Engineer: The target is the phage pre-tape measure protein from Alphaproteobacteria, or possibly one domain of it.

Its sequence is: MALKYTVKTKDVKDGDEVVGSVHGLSFNAIVGLINLNREVVETLFNKFSGREAESITDTEISAVGMEMLETAPLFVAQVIAEATDAFDGYDPKDENAVNPLDTIMSMPLGLQLAFLQEIMPLTFNAGGGVKKMLALALKASQGASQSGN

The starting minibinder is: DEEEEELIEEFLELAEEYEEALENGEETEEDEEIIDELLKKAVNVAKKSKNIYVKRIMIFYIFSLILEQLKKNPKRFKRLIKKIIRLLAAKPSN

Analyst: Every structure and binding outcome here is a computed prediction, not a measurement.

Engineer: What happens when the starting binder takes Phe11Met, Ile81Lys and Ile85Tyr together?

Analyst: The predicted effect is strongly negative. In the starting design, our reference, Phe11 rests on the target's Val130 and Leu134, Ile81 on its Ile61 and Gly65, and Ile85 among its Phe48, Ile56, Ile61 and Val64. The candidate has no reliable placement, so its contacts are unknown. A charge and a bulky polar ring may suit these greasy surfaces badly, but no single edit can be blamed.

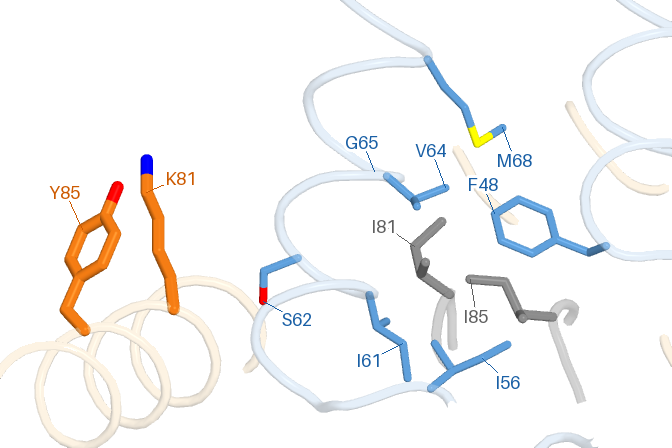
Ile85Tyr and Ile81Lys, laid onto the earlier pose near the target's Phe48, Ile61, Val64 and Gly65, with old side chains gray, new ones orange and target residues blue. The close-ups each come from a single predicted structure, whose polar contacts are dashed; the discussion ignores those that don't recur across predictions.

Engineer: How about Leu22Ala, Lys71Asp and Ile81Met?

Analyst: That candidate is a poorer predicted binder, so the reference stays. Leu22 only grazes the target's Asn125, Lys71 lies against its Gln117, and Ile81 covers its Ile61 and Gly65. Again the new pose is uncertain. Both candidates replace Ile81, which hints that it matters, though the accompanying edits could be responsible.

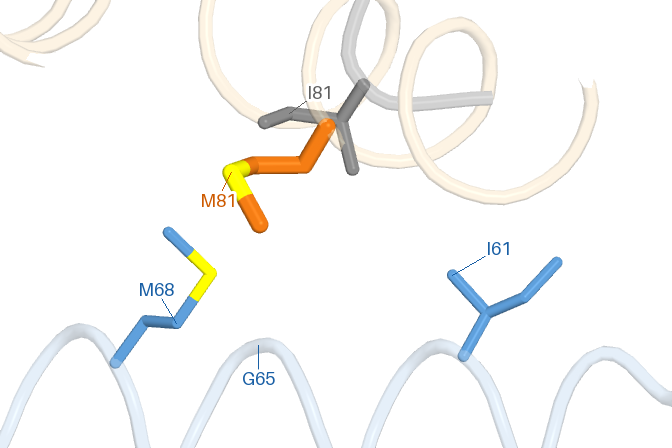
Ile81Met beside the target's Ile61, Gly65 and Met68.

Engineer: And Arg56Lys with Ile85Val?

Analyst: The prediction is about level, and neither edit is kept. Lysine preserves arginine's contact with the target's Ile34 and hydrogen bond to its Asn35, but leaves Val31 and sits near the similarly charged Arg38. Valine reaches the same hydrophobic cluster as isoleucine. Each edit seems to conserve the essential chemistry.

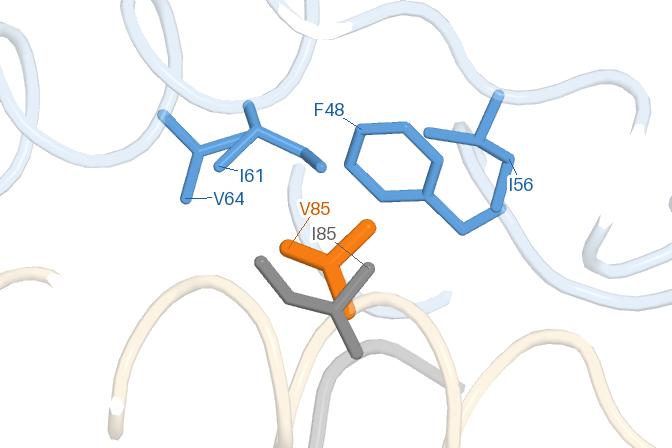
Ile85Val among the target's Phe48, Ile56, Ile61 and Val64.

Engineer: What does Ile57Val do in the binder's third helix?

Analyst: It makes no appreciable predicted difference and is set aside. Isoleucine touches the target's Phe27, Ile30, Met133 and Leu134, while the shorter valine retains Phe27 and Leu134. The extra reach appears dispensable.

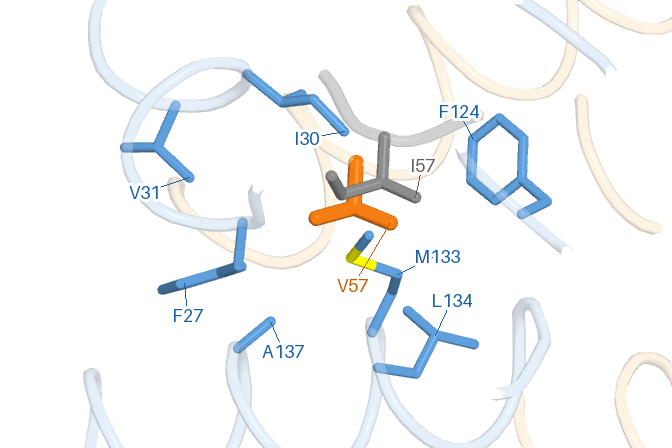
Ile57Val near the target's Phe27, Ile30, Met133 and Leu134.

Engineer: What about Tyr53Phe, which removes a hydroxyl?

Analyst: It scores about even with the reference, so tyrosine stays. Either ring lies against the target's Phe27, Val31, Ala137, Ala140 and Ser141. That suggests the ring does the packing and the hydroxyl adds little.

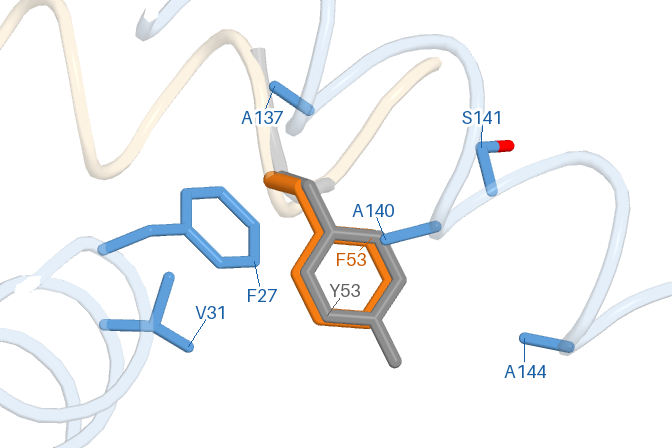
Tyr53Phe beside the target's Phe27, Val31, Ala137, Ala140 and Ser141.

Engineer: How does Lys78Trp fare in the fourth helix?

Analyst: It brings a predicted gain and becomes the reference. Lysine hardly reaches the target's Ile61 and Ser62, whereas tryptophan spreads over Ser62, Gly65, Met66 and Leu69. Glycine has no side chain, so a broad ring can lie close to the helix there, plausibly burying nonpolar surface on its neighbors. The binder's first helix also changes contacts, gaining the target's Leu138 and Ala126 while Phe11 loses Val130 and Leu134, so the effect may not be purely local.

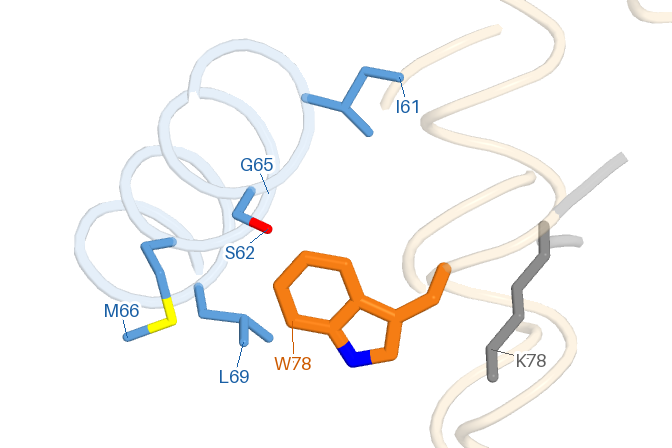
Lys78Trp against the target's Ser62, Gly65, Met66 and Leu69.

Engineer: With Trp78 in place, what comes of Arg56Lys and Ile84Phe?

Analyst: The pair scores above the reference, and both edits carry forward. Arg56 touches the target's Val31, Ile34 and Asn35, while lysine touches Ile34 and hydrogen-bonds to Asn35. Ile84 has no consistent target contact, and phenylalanine just brushes Leu44. The binder's Phe63 also picks up that leucine. The added ring may help organize nearby packing, but the contacts do not settle which edit matters.

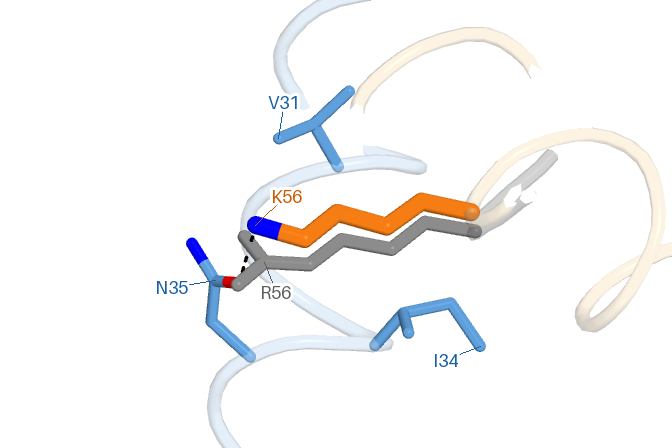
Arg56Lys near the target's Val31, Ile34 and Asn35.

Engineer: What is the outcome for Glu4Met, Tyr53Leu and Lys56Tyr?

Analyst: A predicted loss, so all three are dropped. Position 4 still meets the target's Leu138, and position 53 its Phe27 and Val31. Tyr56 keeps the target's Ile34 but lacks lysine's hydrogen bond to Asn35. The binder's first helix also loses touch with the target's Asn125, Met120 and Pro121. The missing bond is one plausible cost and the loss of the ring at 53 another, but neither is isolated.

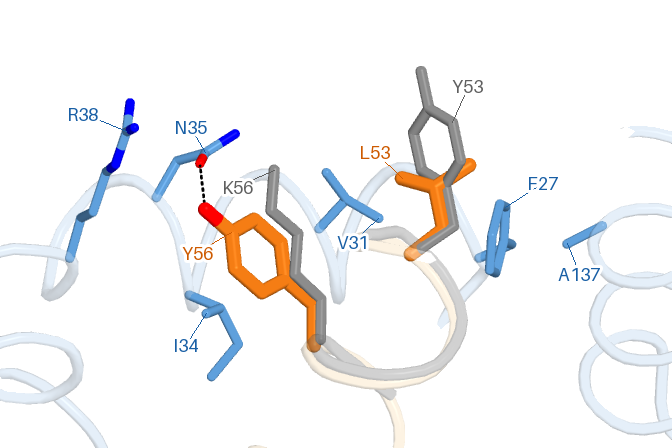
Lys56Tyr and Tyr53Leu near the target's Phe27, Val31, Ile34 and Asn35.

Engineer: And Ile85Val by itself?

Analyst: The predicted effect is neutral, leaving the reference as it is. Valine still nestles among the target's Phe48, Ile56, Ile61 and Val64, and the binder's Ile81 gains contact with Ile61. Either branched hydrophobic side chain seems to suit this cluster.

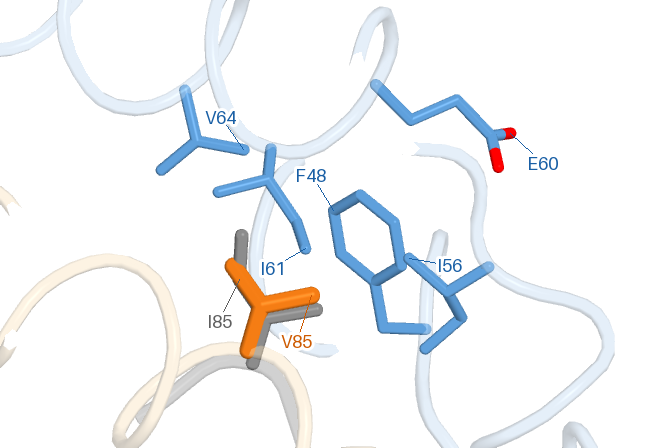
Ile85Val facing the target's Phe48, Ile56, Ile61 and Val64.

Engineer: Suppose Ile85Val comes with Leu22Glu and Phe77Tyr?

Analyst: That is a better predicted binder, and all three edits enter the reference. Position 22 has no lasting target contact either way, and Val85 keeps isoleucine's partners. Phe77 leans on the target's Leu69; tyrosine keeps that contact, adds Gly65 and hydrogen-bonds to the glycine's backbone. Since Ile85Val alone is neutral, the new bond is an appealing explanation, although Glu22 or the combination could contribute.

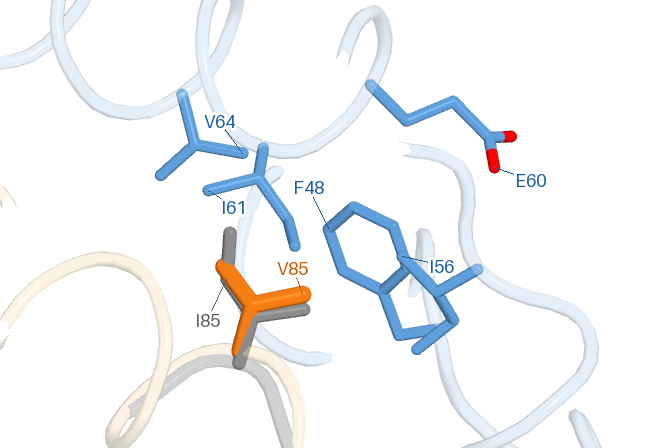
Ile85Val surrounded by the target's Phe48, Ile56, Ile61 and Val64.

Engineer: What follows from Phe63Ile in the third helix?

Analyst: Little changes in the prediction, and Phe63 stays. Its ring spans the target's Val41, Leu44, Met68 and Phe75, while isoleucine reaches only Phe75. The contacts do not explain why losing that much packing is tolerated.

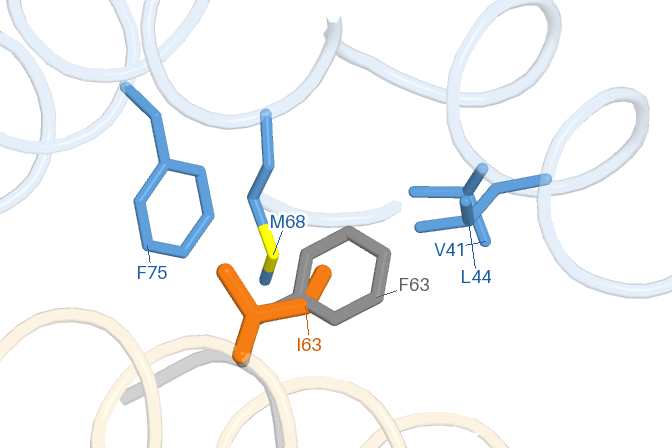
Phe63Ile near the target's Val41, Leu44, Met68 and Phe75.

Engineer: What if Phe63Ile is joined by Ala15His and Ile81Val?

Analyst: The candidate scores roughly level and is not adopted. Ala15 has no regular partner, but histidine touches the target's Phe124 and Val130 and hydrogen-bonds to Asn125 and the Phe124 backbone. Ile63 again reaches only Phe75. Val81 keeps the target's Val64 and Gly65 while giving up Ile61 and Met68, and the binder's Leu12 and Glu19 lose contacts too. Gains and losses may cancel, or each may be minor.

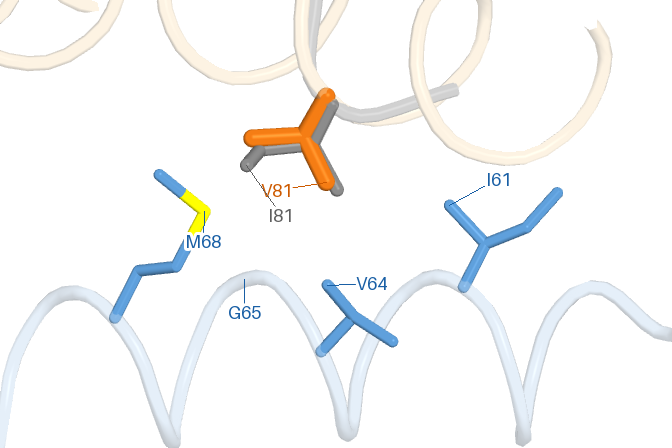
Ile81Val beside the target's Ile61, Val64, Gly65 and Met68.

Engineer: How does Lys71Arg compare?

Analyst: It is an equivalent predicted binder, so lysine remains. Both side chains lie along the target's Leu113 and Ala114, and arginine adds a hydrogen bond to Gln117. Such a bond may largely replace one to water, yielding little net benefit.

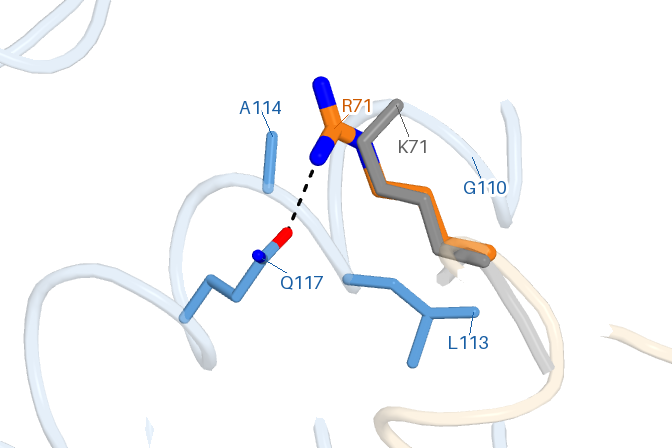
Lys71Arg by the target's Leu113, Ala114 and Gln117.

Engineer: And Ile52Pro, at the start of the third helix?

Analyst: There is no clear predicted gain or loss, and the reference holds. Neither residue engages the target consistently. Proline is often accommodated in a helix's first turn, which may explain the tolerance.

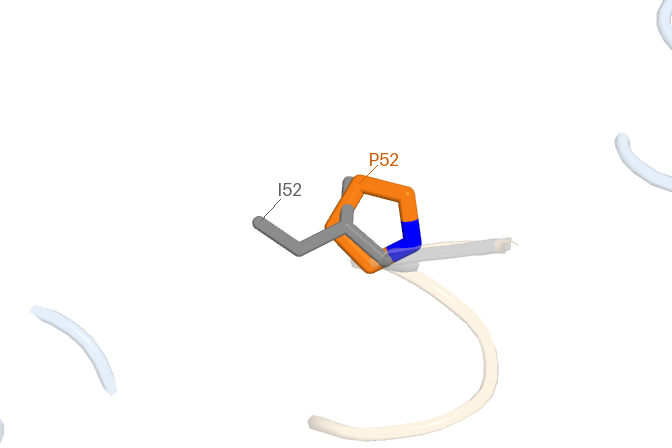
Ile52Pro, with no target residue close enough to be drawn.

Engineer: What does Phe63Met give?

Analyst: About the same predicted binding, so it is not kept. Like isoleucine, methionine retains only the target's Phe75 from the ring's contacts. Elsewhere, the binder's Glu16 forms a salt bridge with the target's Lys131. Position 63 appears to accept several hydrophobic shapes.

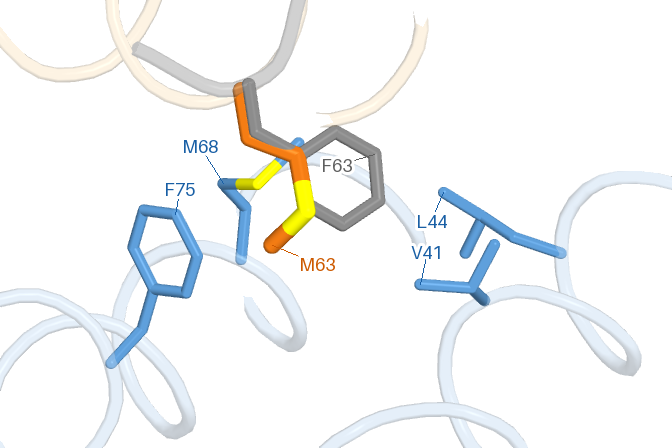
Phe63Met near the target's Val41, Leu44, Met68 and Phe75.

Engineer: How about pairing Glu13Asp with Lys71Arg?

Analyst: The predicted effect is negligible, and both are left out. Glu13 has no steady partner, whereas aspartate makes a salt bridge with the target's Lys131. Arg71 again keeps the target's Leu113 and Ala114 and bonds to Gln117. Water competes for such polar groups, which may be why the extra links count for little.

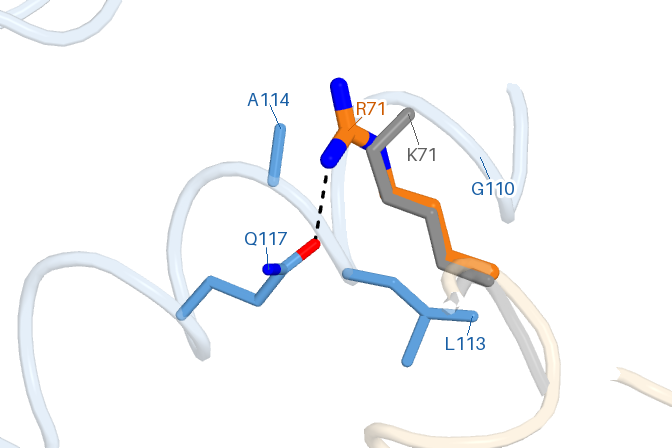
Lys71Arg alongside the target's Leu113, Ala114 and Gln117.

Engineer: What happens with Lys56Arg, restoring the starting residue?

Analyst: It scores on a par with the reference, which keeps lysine. Both residues touch the target's Ile34 and hydrogen-bond to Asn35, and arginine adds packing on Val31 and Asn35. They look interchangeable here. That points toward Ile84Phe in the earlier predicted gain, though the surrounding design has changed since then.

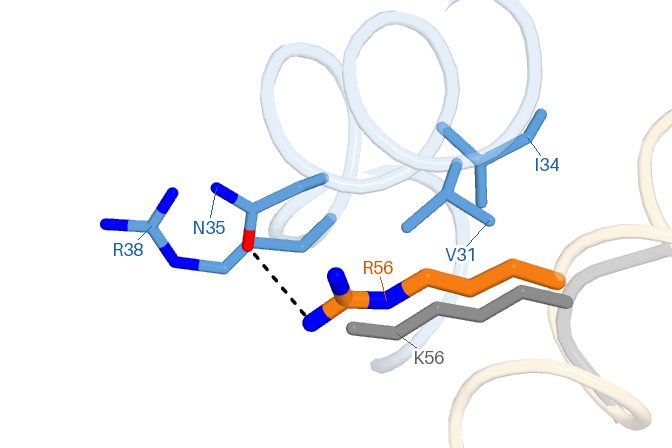
Lys56Arg near the target's Val31, Ile34, Asn35 and Arg38.

Engineer: And Asn51Ser, in the loop before the third helix?

Analyst: The prediction hardly moves, and Asn51 stays. Asparagine hydrogen-bonds to the backbone of the target's Ala137, while serine has no persistent contact. The binder's Val54 also loses the target's Leu138, and the salt bridge from its Glu16 to the target's Lys131 appears. The loop's bond seems either minor or compensated.

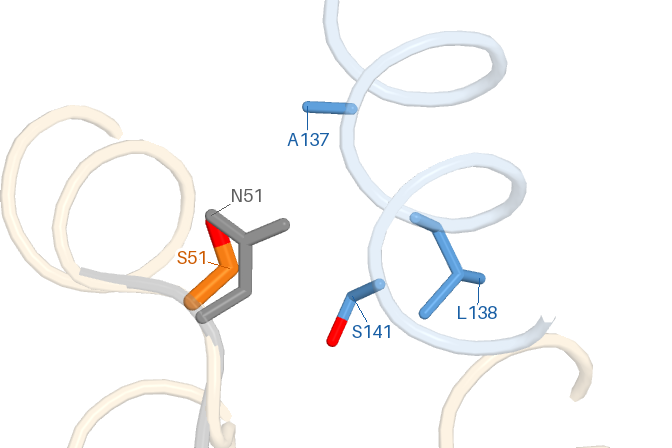
Asn51Ser near the target's Ala137, Leu138 and Ser141.

Engineer: Which design comes out best overall?

Analyst: The one carrying Leu22Glu, Arg56Lys, Phe77Tyr, Lys78Trp, Ile84Phe and Ile85Val. It is a far better predicted binder than the start, with a confidently modeled interface.

Its sequence is: DEEEEELIEEFLELAEEYEEAEENGEETEEDEEIIDELLKKAVNVAKKSKNIYVKKIMIFYIFSLILEQLKKNPKRYWRLIKKFVRLLAAKPSN

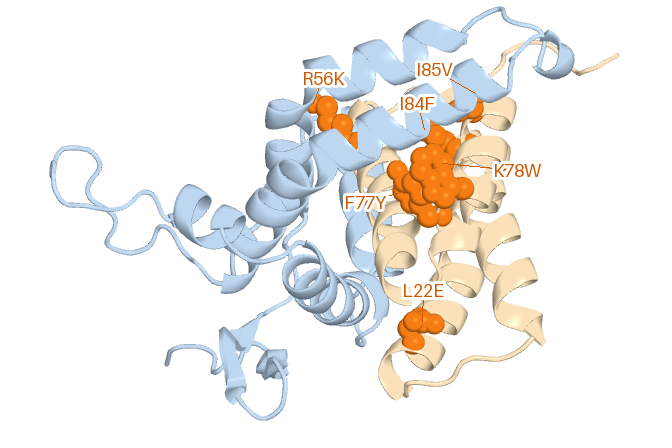
The final complex, with the target pale blue, the binder pale orange and side chains that differ from the start shown as orange spheres.

Engineer: So what does this target want from a binder?

Analyst: The predictions favor broad hydrophobic packing from the binder's third and fourth helices. In the third, Phe60 sits among target residues including Ile30, Ile34, Phe75, Met120 and Phe124, flanked by Ile57, Ile59, Tyr61 and Leu67. Phe60 is never edited, so its importance is inferred from contacts. Position 53 does equally well with tyrosine or phenylalanine, 56 with lysine or arginine bonding to the target's Asn35, and 63 with several nonpolar residues.

In the fourth helix, the clearest lesson is tryptophan at 78, covering the target's Gly65, Met66 and Leu69. Tyrosine at 77 and phenylalanine at 84 are also favored, though each arrives with other edits. Branched hydrophobic residues suit 81 and 85, facing the target's surface from Phe48 to Gly65.

The predictions argue for caution with lysine or methionine at 81, tyrosine at 85 or 56, aspartate at 71 and leucine at 53, bearing in mind that these appear only in combined edits. Extra polar links to the target's Gln117 or Lys131 bring no clear predicted gain. What is favored most is covering its nonpolar helical surface with side chains that fit.